Researcher: The target is a cold shock domain-containing protein from Gammaproteobacteria: MSKSPKGRSGQSPKRKPAAKPANRPAPVNSAKETGIVKWFNVKKGFGFITRDAGDDIFVHYRNIEGNGRRAIAEGDRVQFVVIDGDKGLQADEVETI

The starting antibody Fv is: VH: QVQLQQSGPGLVKPSGTLSLTCAVSGASVSDGYSLSWVRQSPGRGLEWIGGIFLDGYINYSPSLKSRVTMSVDQPKNQFSLHLTSVTAADTAVYYCARVGSKLDYWGQGTLVTVSS VL: DIQLTQSPSSLSVSVGDRVTITCRASQALILGVAWYQQKPGKAPKLLLYATKRLGSGVPSRFSGSGSGTDFTLTISSLQPEDFATYYCQHDGVASFFGGGTKVEIK

Modelled complex:
């Protein structure tokens, strides 16, 4: 089981909403995928989103949409489109919902 | 819309402090987009000085780190550069920039000459 | 620290030529590079970000590729307005520039 120690009972209280208030999400676009931010390293400028299908997708800091705050954090619910990046698939137009 | 307007003195004495300000209109300096300073010496290429990234993480070029400070003035919607102990080697055109997703915004450039 | 080496340092080319500019990093770049165009007396203009994504309003004749340490900017058919100097930049939070490539039209 590649379930990190956060299975259902392992869903850690460590999940944190984005610094952008979770209460002011972008409008949901039904043409986009959704997922949950797995981690994002501000100093490195990248992270990963766990797609609702369960696999992870790379997110470049430049691909995060800004509406007053561009940082995302573990546990944020996001929407995005999938693009072919230079090393495989990555998320683009990423924003919290 | 988004526009960056630079201000600050174009002449600085050796050993003094270079101080530049970038005023932003059409966007907030606190909206999460990265803010940076870049310079270009005569006859040379672009040199990144430092940036304020994401939610306030600041990083400076290692070669300038001991002499450089960047800051944000949110009430005035401005961000600034201070470079201390300047020499003739710091003579350059200085640019401020706001890094977007698909479009960067740049100031008009300020030639700063270090001369007695 | 990361160093970016562009080659060539300059080119003399004709309208319609395919132009290729390379950028090599001293270490692998997970975030890839951005590419900028600069004309004399002007601020740089973003062409490409995240290695291959076109900037806003940038014509499709510009393309980017590469990964790891080796990155390329291509202009598929050079136009007169493409005379400029081109810079790669680490598209990360340590945003070093390459040395530039001057493209002159013959």
């Amino acid at each position: 089981m590649s379930k990190s120690p956060k299975g259902r009972s392992g869903q850690s209280p460590k999940r944190k909403p984005a610094a952008k208030p979770a209460n002011r999400p972008a409008p949901v676009n039904s043409a986009k995928e959704t997922g949950i931010v797995k981690w994002f390293n501000v100093k490195k400028g990248f992270g990963f989103i766990t797609r609702d299908a369960g696999d992870d997708i790379f997110v470049h800091y430049r691909n995060i949409e800004g509406n007053g705050r561009r940082a995302i954090a573990e546990g944020d619910r996001v929407q995005f489109v999938v693009i072919d990046g230079d090393k495989g698939l990555q998320a683009d137009e990423v924003e919290t919902i | 819309q988004v526009q960056l307007q630079q201000s600050g003195p174009g002449l600085v004495k050796p050993s003094g402090t270079l101080s530049l300000t970038c005023a932003v209109s059409g966007a907030s300096v606190s909206d999460g987009y990265s803010l940076s300073w870049v310079r270009q010496s005569p006859g040379r290429g672009l040199e990144w000085i430092g940036g304020i990234f994401l939610d306030g993480y600041i990083n400076y070029s290692p070669s300038l780190k001991s002499r450089v400070t960047m800051s944000v003035d949110q009430p005035k919607n401005q961000f600034s550069l201070h470079l201390t102990s300047v020499t003739a080697a710091d003579t350059a055109v200085y640019y401020c920039a706001r890094v977007g997703s698909k479009l960067d915004y740049w100031g008009q450039g300020t030639l700063v000459t270090v001369s007695s | 620290d990361i160093q970016l080496t562009q080659s060539p340092s300059s080119l003399s080319v004709s309208v319609g030529d395919r132009v290729t500019i390379t950028c090599r990093a001293s270490q692998a770049l997970i975030l890839g590079v951005a590419w900028y165009q600069q004309k004399p007396g002007k601020a740089p203009k973003l062409l490409l970000y995240a290695t291959k994504r076109l900037g806003s309003g940038v014509p499709s004749r510009f393309s980017g590729s590469g990964s790891g340490t080796d990155f390329t900017l291509t202009i598929s058919s050079l136009q007169p307005e493409d005379f400029a100097t081109y810079y790669c930049q680490h598209d990360g939070v340590a945003s070093f520039f390459g040395g530039g490539t001057k493209v002159e039209i013959k």

How does it sit?

Modeller: Numbering each chain sequentially, VH D104 and VL D91 form salt bridges with target R62. VL L31 packs against target G45, F46, H60 and Y61, while VH L54 covers target F40, V42 and Y61. All structures and binding effects here are computed and would need experimental confirmation.

Researcher: Is VH Y33D with VL G32R and A50E expected to enhance or reduce affinity?

Modeller: Expected to reduce it greatly. VH Y33 packed against target G66 and R70, and VL A50 against target H60. The mutant has no reliable pose, so difficulty accommodating three new charges is only a guess.

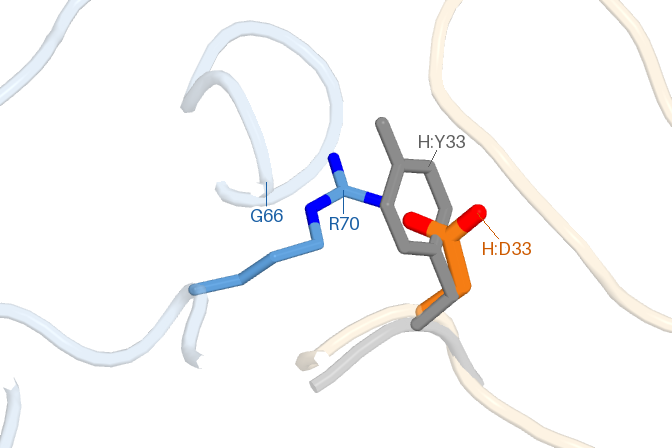
VH Y33D on the earlier pose near target G66 and R70, with old side chains gray, new ones orange and target residues blue. These views use one predicted model apiece and draw its polar contacts as dashes; a bond that most other predictions lack is treated as absent in the text.

Researcher: Does VH D104G with VL L31Y and D91S improve affinity?

Modeller: No, predicted affinity drops sharply, and the placement becomes uncertain. Both carboxylates that paired with target R62 disappear, and a bulky ring replaces the well-packed leucine. Either change could be costly.

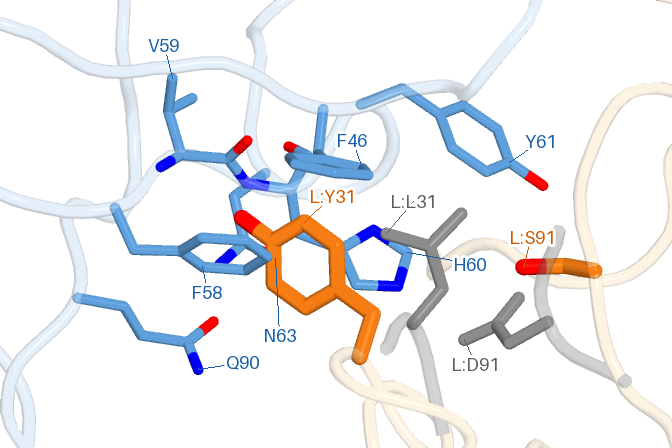
VL L31Y and D91S on the earlier pose near target F46, H60 and Y61.

Researcher: Is binding enhanced by VH G32D, D55R and K102R?

Modeller: No, predicted binding is essentially unaltered. VH R55 adds packing on target V42 to the existing A71 contact, while the other two positions remain peripheral. Gains and losses elsewhere may cancel. We keep the starting design.

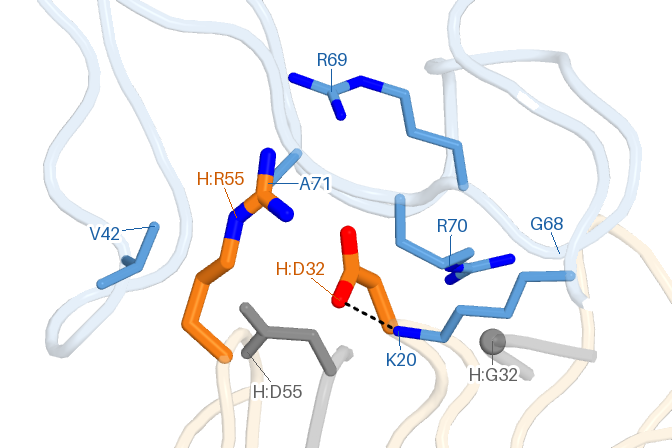
VH D55R and G32D near target V42, R69, R70 and A71.

Researcher: Does VH G100W and S101Y with VL R53L reduce binding?

Modeller: Yes, predicted binding falls heavily, with no dependable pose. VH G100 made a backbone hydrogen bond to target R62, and VL R53 packed on target I83. Two large rings may crowd CDR-H3 beside R62, though neither is tested alone.

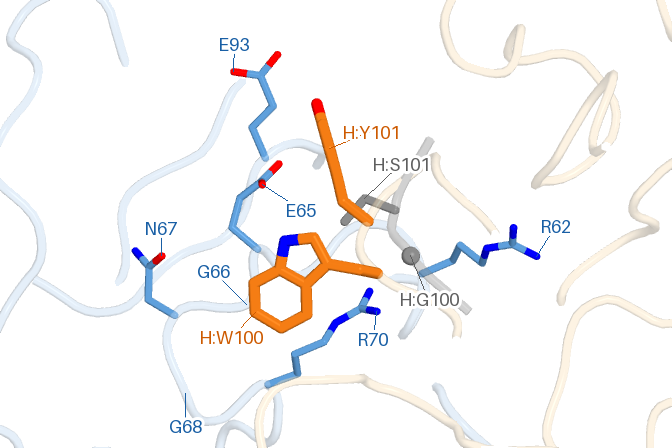
VH S101Y and G100W on the earlier pose near target R62, E65 and R70.

Researcher: With VH K102V plus VL L31I and G92A, would the complex be more or less stable?

Modeller: Much less stable in the prediction, which finds no convincing arrangement. Only VL L31 had substantial contacts, including a backbone hydrogen bond to target H60. Isoleucine branches nearer the backbone and may fit poorly, but the other mutations could contribute.

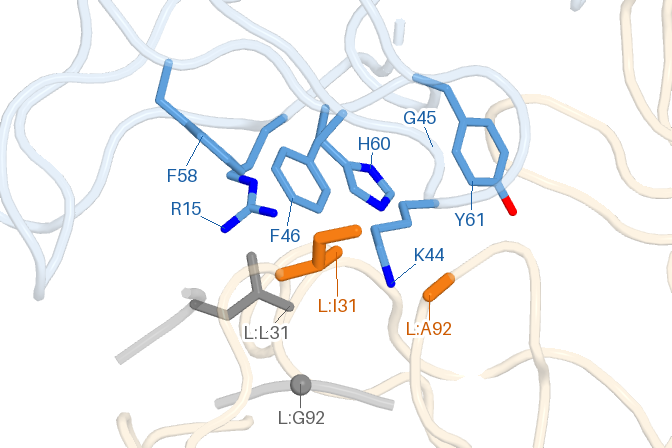
VL L31I and G92A near target F46, H60 and Y61.

Researcher: What is expected of VH D31A and G100N with VL Y49K?

Modeller: A large loss of affinity, without a settled pose. VH G100 and VL Y49 both contacted target R62, whereas VH D31 was marginal. Losing glycine's flexibility or putting lysine beside arginine could be responsible.

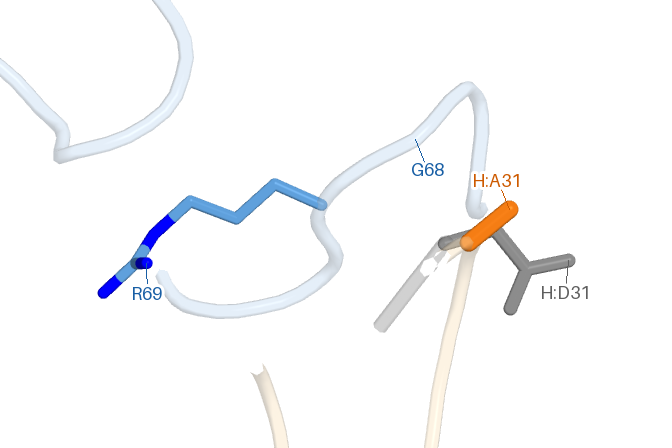
VH D31A on the earlier pose near target G68 and R69.

Researcher: Does VH Y33H with VL Y49H and A50L improve affinity?

Modeller: No, predicted affinity drops. The new VL residues still pack on target R62 and H60, but VH H33 only grazes target G66. VL L31 also loses its hydrogen bond to H60, suggesting a disturbed fit.

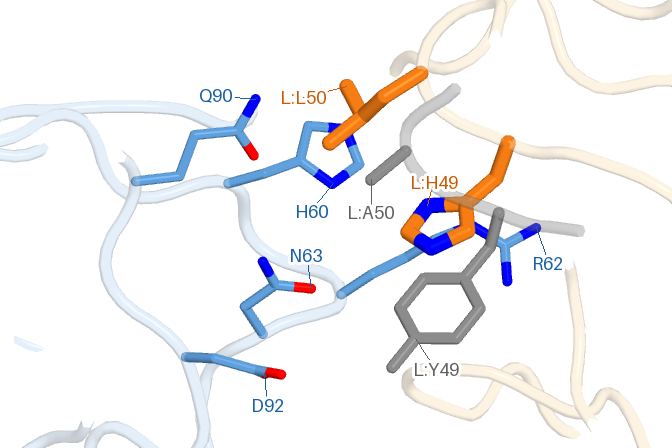
VL Y49H and A50L near target H60, R62 and N63.

Researcher: Is binding enhanced by VH S30L alone?

Modeller: Yes, predicted binding is enhanced, and this becomes the working design. The serine brushed target G68 and the leucine merely brushes R69. VL D91 gains packing on target R62, but other contacts disappear, so the reason is unclear.

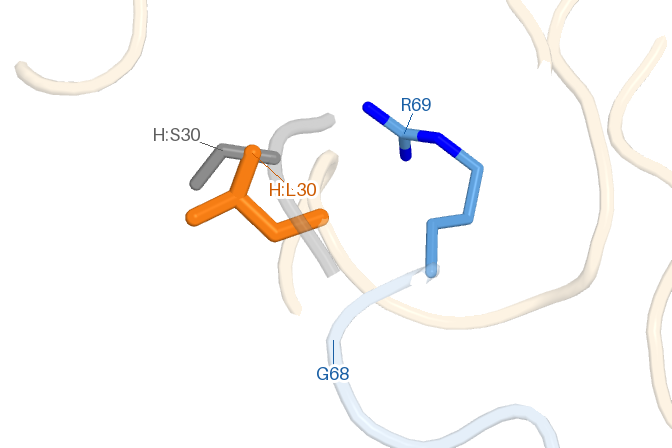
VH S30L near target G68 and R69.

Researcher: Do VH L30I, L35A and D55N reduce binding?

Modeller: Yes, they are predicted to reduce it. VH position 30 loses its faint contact with target R69, position 35 has no steady contact either way, and position 55 stays marginal. The contacts explain little.

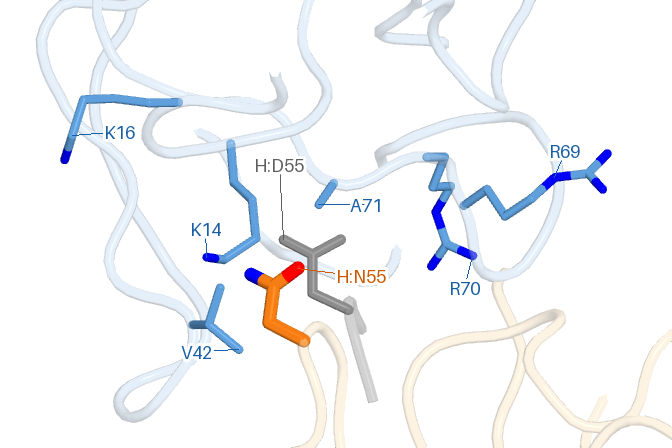
VH D55N near target V42, R69 and A71.

Researcher: Would VH L30Y, Y33E and D55F make the complex more or less stable?

Modeller: Less stable, as modelled, with a shifted pose. VH F55 packs on target V42, but Y30 and E33 make no steady contact. The packing of VH Y33 on target Y61 is lost, and the new hydrophobic contact apparently cannot offset the combined changes.

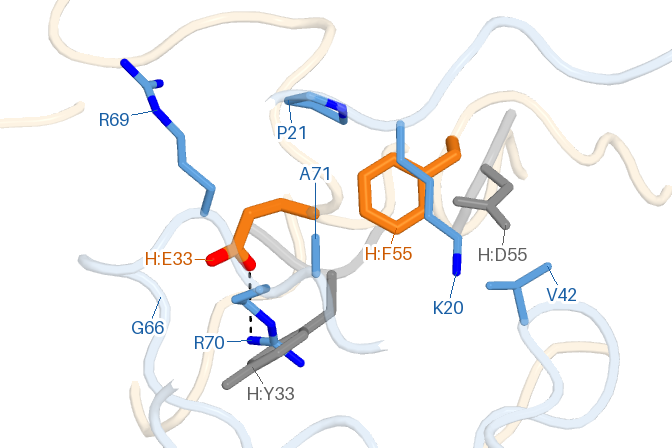
VH D55F and Y33E near target V42, R69 and R70, with the old binder laid onto the new pose.

Researcher: Is VH D55E and Y57F with VL D91L expected to help or hurt affinity?

Modeller: Expected to hurt badly, leaving no trustworthy pose. VH Y57 packed on target K43, while VL D91 hydrogen-bonded to target Y61 and paired with R62. Leucine's side chain can make neither polar interaction, so it is a plausible culprit.

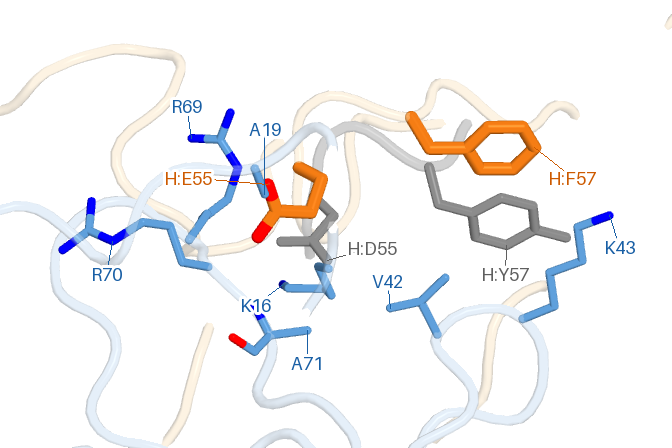
VH D55E and Y57F on the earlier pose near target V42, K43 and R69.

Researcher: Does VH S101T with VL L31Y and Y49L improve affinity?

Modeller: No, predicted affinity drops steeply and the docking is unresolved. VH S101 and VL Y49 bordered target R62. Tyrosine at VL 31 may again be too large for the site by target F46 and H60, although it is never tested alone.

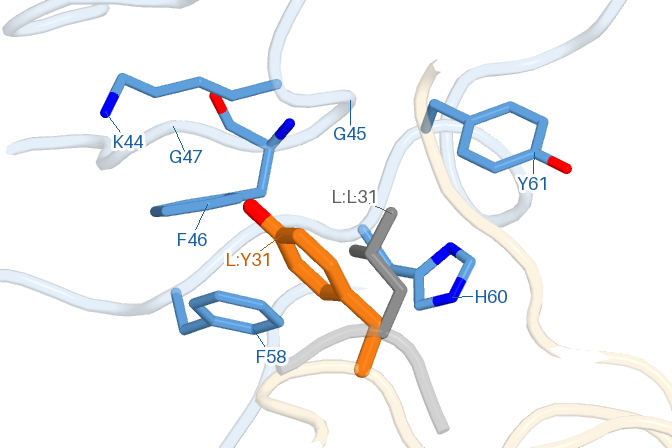
VL L31Y on the earlier pose near target F46, H60 and Y61.

Researcher: Is binding enhanced by VH D31Y and V99P with VL L31T?

Modeller: No, predicted binding is diminished, and the pose moves. VL T31 leaves the aromatic patch for target K38 and E74, VH Y31 reaches target G88 and L89, and VH P99 has no steady contact. These new contacts seem a poor exchange for the leucine's packing.

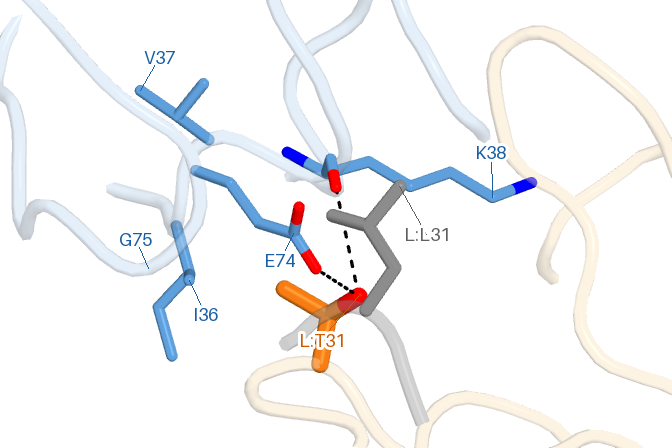
VL L31T near target K38 and E74, with the old binder laid onto the new pose.

Researcher: Does VH D55S alone reduce binding?

Modeller: Yes, predicted binding is reduced, although a backbone hydrogen bond to target R69 replaces glancing contacts with V42 and R69. Lost attraction to this basic region is tempting as an explanation, but the earlier mutant containing D55R held steady, so the cause remains open.

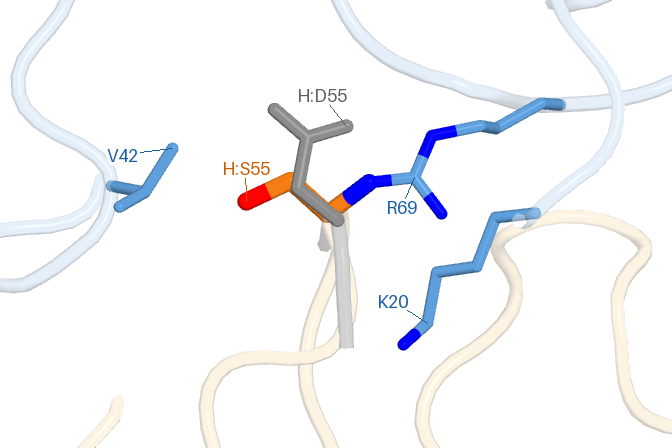
VH D55S near target K20, V42 and R69, with the old binder laid onto the new pose.

Researcher: With VH D31W and Y33N plus VL R53L, is the complex more or less stable?

Modeller: Predicted to be more stable, making this the working design. VH W31 and N33 touch the target only lightly, and VL L53 keeps the packing on target I83 while losing a salt bridge to D92. The pose shifts, and VH F53 now packs on target K43, G45 and Y61, where VH Y33 previously met Y61. That repacking may explain the gain, but no single mutation can take credit.

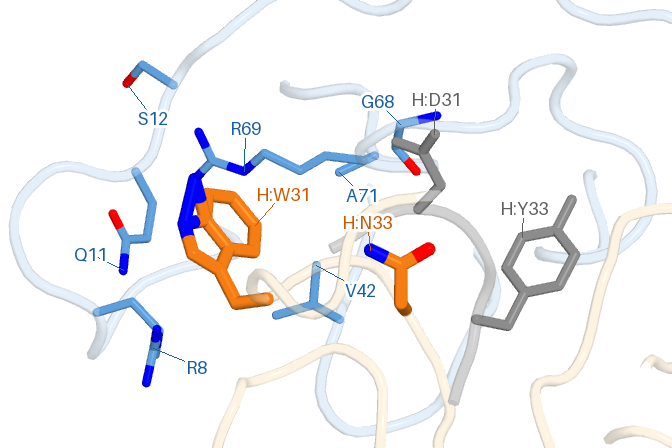
VH Y33N and D31W near target G68, R69 and A71, with the old binder laid onto the new pose.

Researcher: Is VH D104E with VL Y49D and K52L expected to enhance or reduce affinity?

Modeller: Expected to reduce it severely, with no credible pose. VH D104 paired with target R62, VL Y49 contacted target R62 and N63, and VL K52 hydrogen-bonded to the target G85 backbone. Glutamate preserves the charge but changes the reach, and the other two lose their original bonding groups. Any could matter.

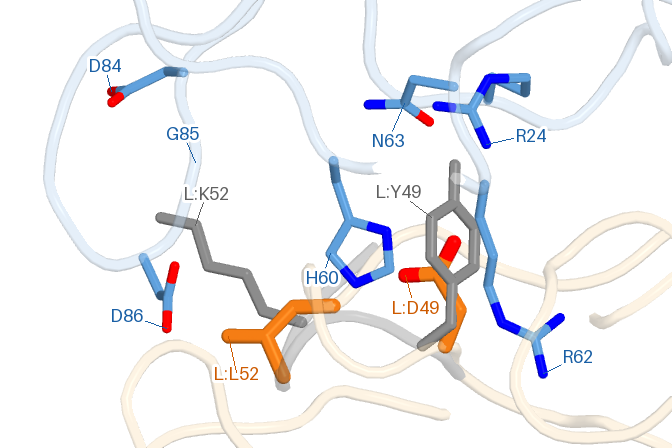
VL K52L and Y49D on the earlier pose near target R62, N63, G85 and D86.

Researcher: Does VH L30D with VL Y49Q and L53Q improve affinity?

Modeller: Yes, predicted affinity improves, and all three are carried forward. In a shifted pose, VH D30 forms a salt bridge with target R69 where leucine had no steady contact. VL Q49 still packs on target R62, while VL Q53 keeps I83 and takes over hydrogen bonding to N63. VH R98 also leaves the like-charged target R70, though VH K102 loses a salt bridge to target E65. Better polar matching overall is a plausible reason.

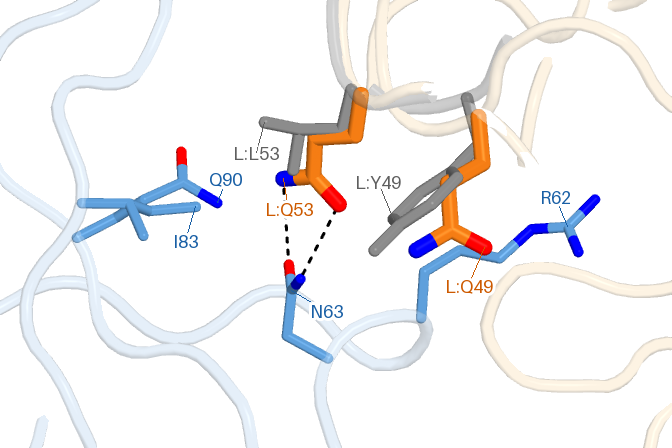
VL L53Q and Y49Q near target R62, N63 and I83, with the old binder laid onto the new pose.

Researcher: Which design is best overall?

Modeller: This last mutant, with a confidently modelled interface and far better predicted binding than the start. It carries VH S30D, D31W and Y33N with VL Y49Q and R53Q: VH: QVQLQQSGPGLVKPSGTLSLTCAVSGASVDWGNSLSWVRQSPGRGLEWIGGIFLDGYINYSPSLKSRVTMSVDQPKNQFSLHLTSVTAADTAVYYCARVGSKLDYWGQGTLVTVSS VL: DIQLTQSPSSLSVSVGDRVTITCRASQALILGVAWYQQKPGKAPKLLLQATKQLGSGVPSRFSGSGSGTDFTLTISSLQPEDFATYYCQHDGVASFFGGGTKVEIK

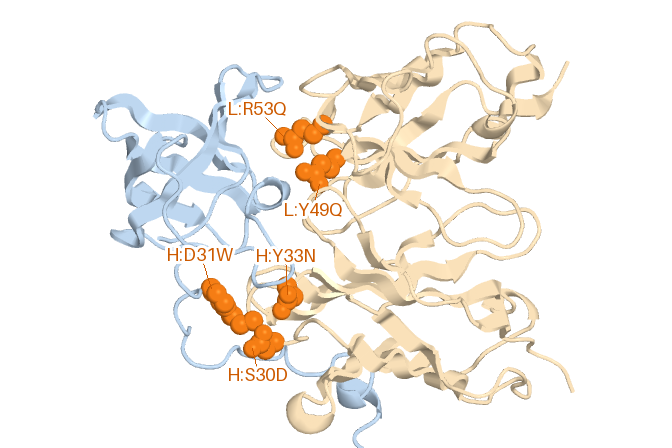
The final complex, with the target pale blue, the binder pale orange and side chains differing from the start as orange spheres.

Researcher: What does this target want from a binder?

Modeller: The predictions favor aspartates at VH 104 and VL 91 around target R62, with small VH G100 and S101 alongside. They favor leucine at VL 31 against target F46, H60 and Y61, and hydrophobic VH F53 and L54 across target F40, V42 and Y61. Around that core, the best design places aspartate at VH 30 by target R69, tryptophan at VH 31 against target P17, K20 and R69, and glutamines at VL 49 and 53 by target R62, N63 and I83.

They argue against replacing VL L31 or the two central aspartates, enlarging VH G100, or putting a charge at VL 49, though that evidence comes from combined mutations. VH D55S is unfavorable by itself, despite adding a hydrogen bond, so each new contact needs judging alongside the fit of the whole interface.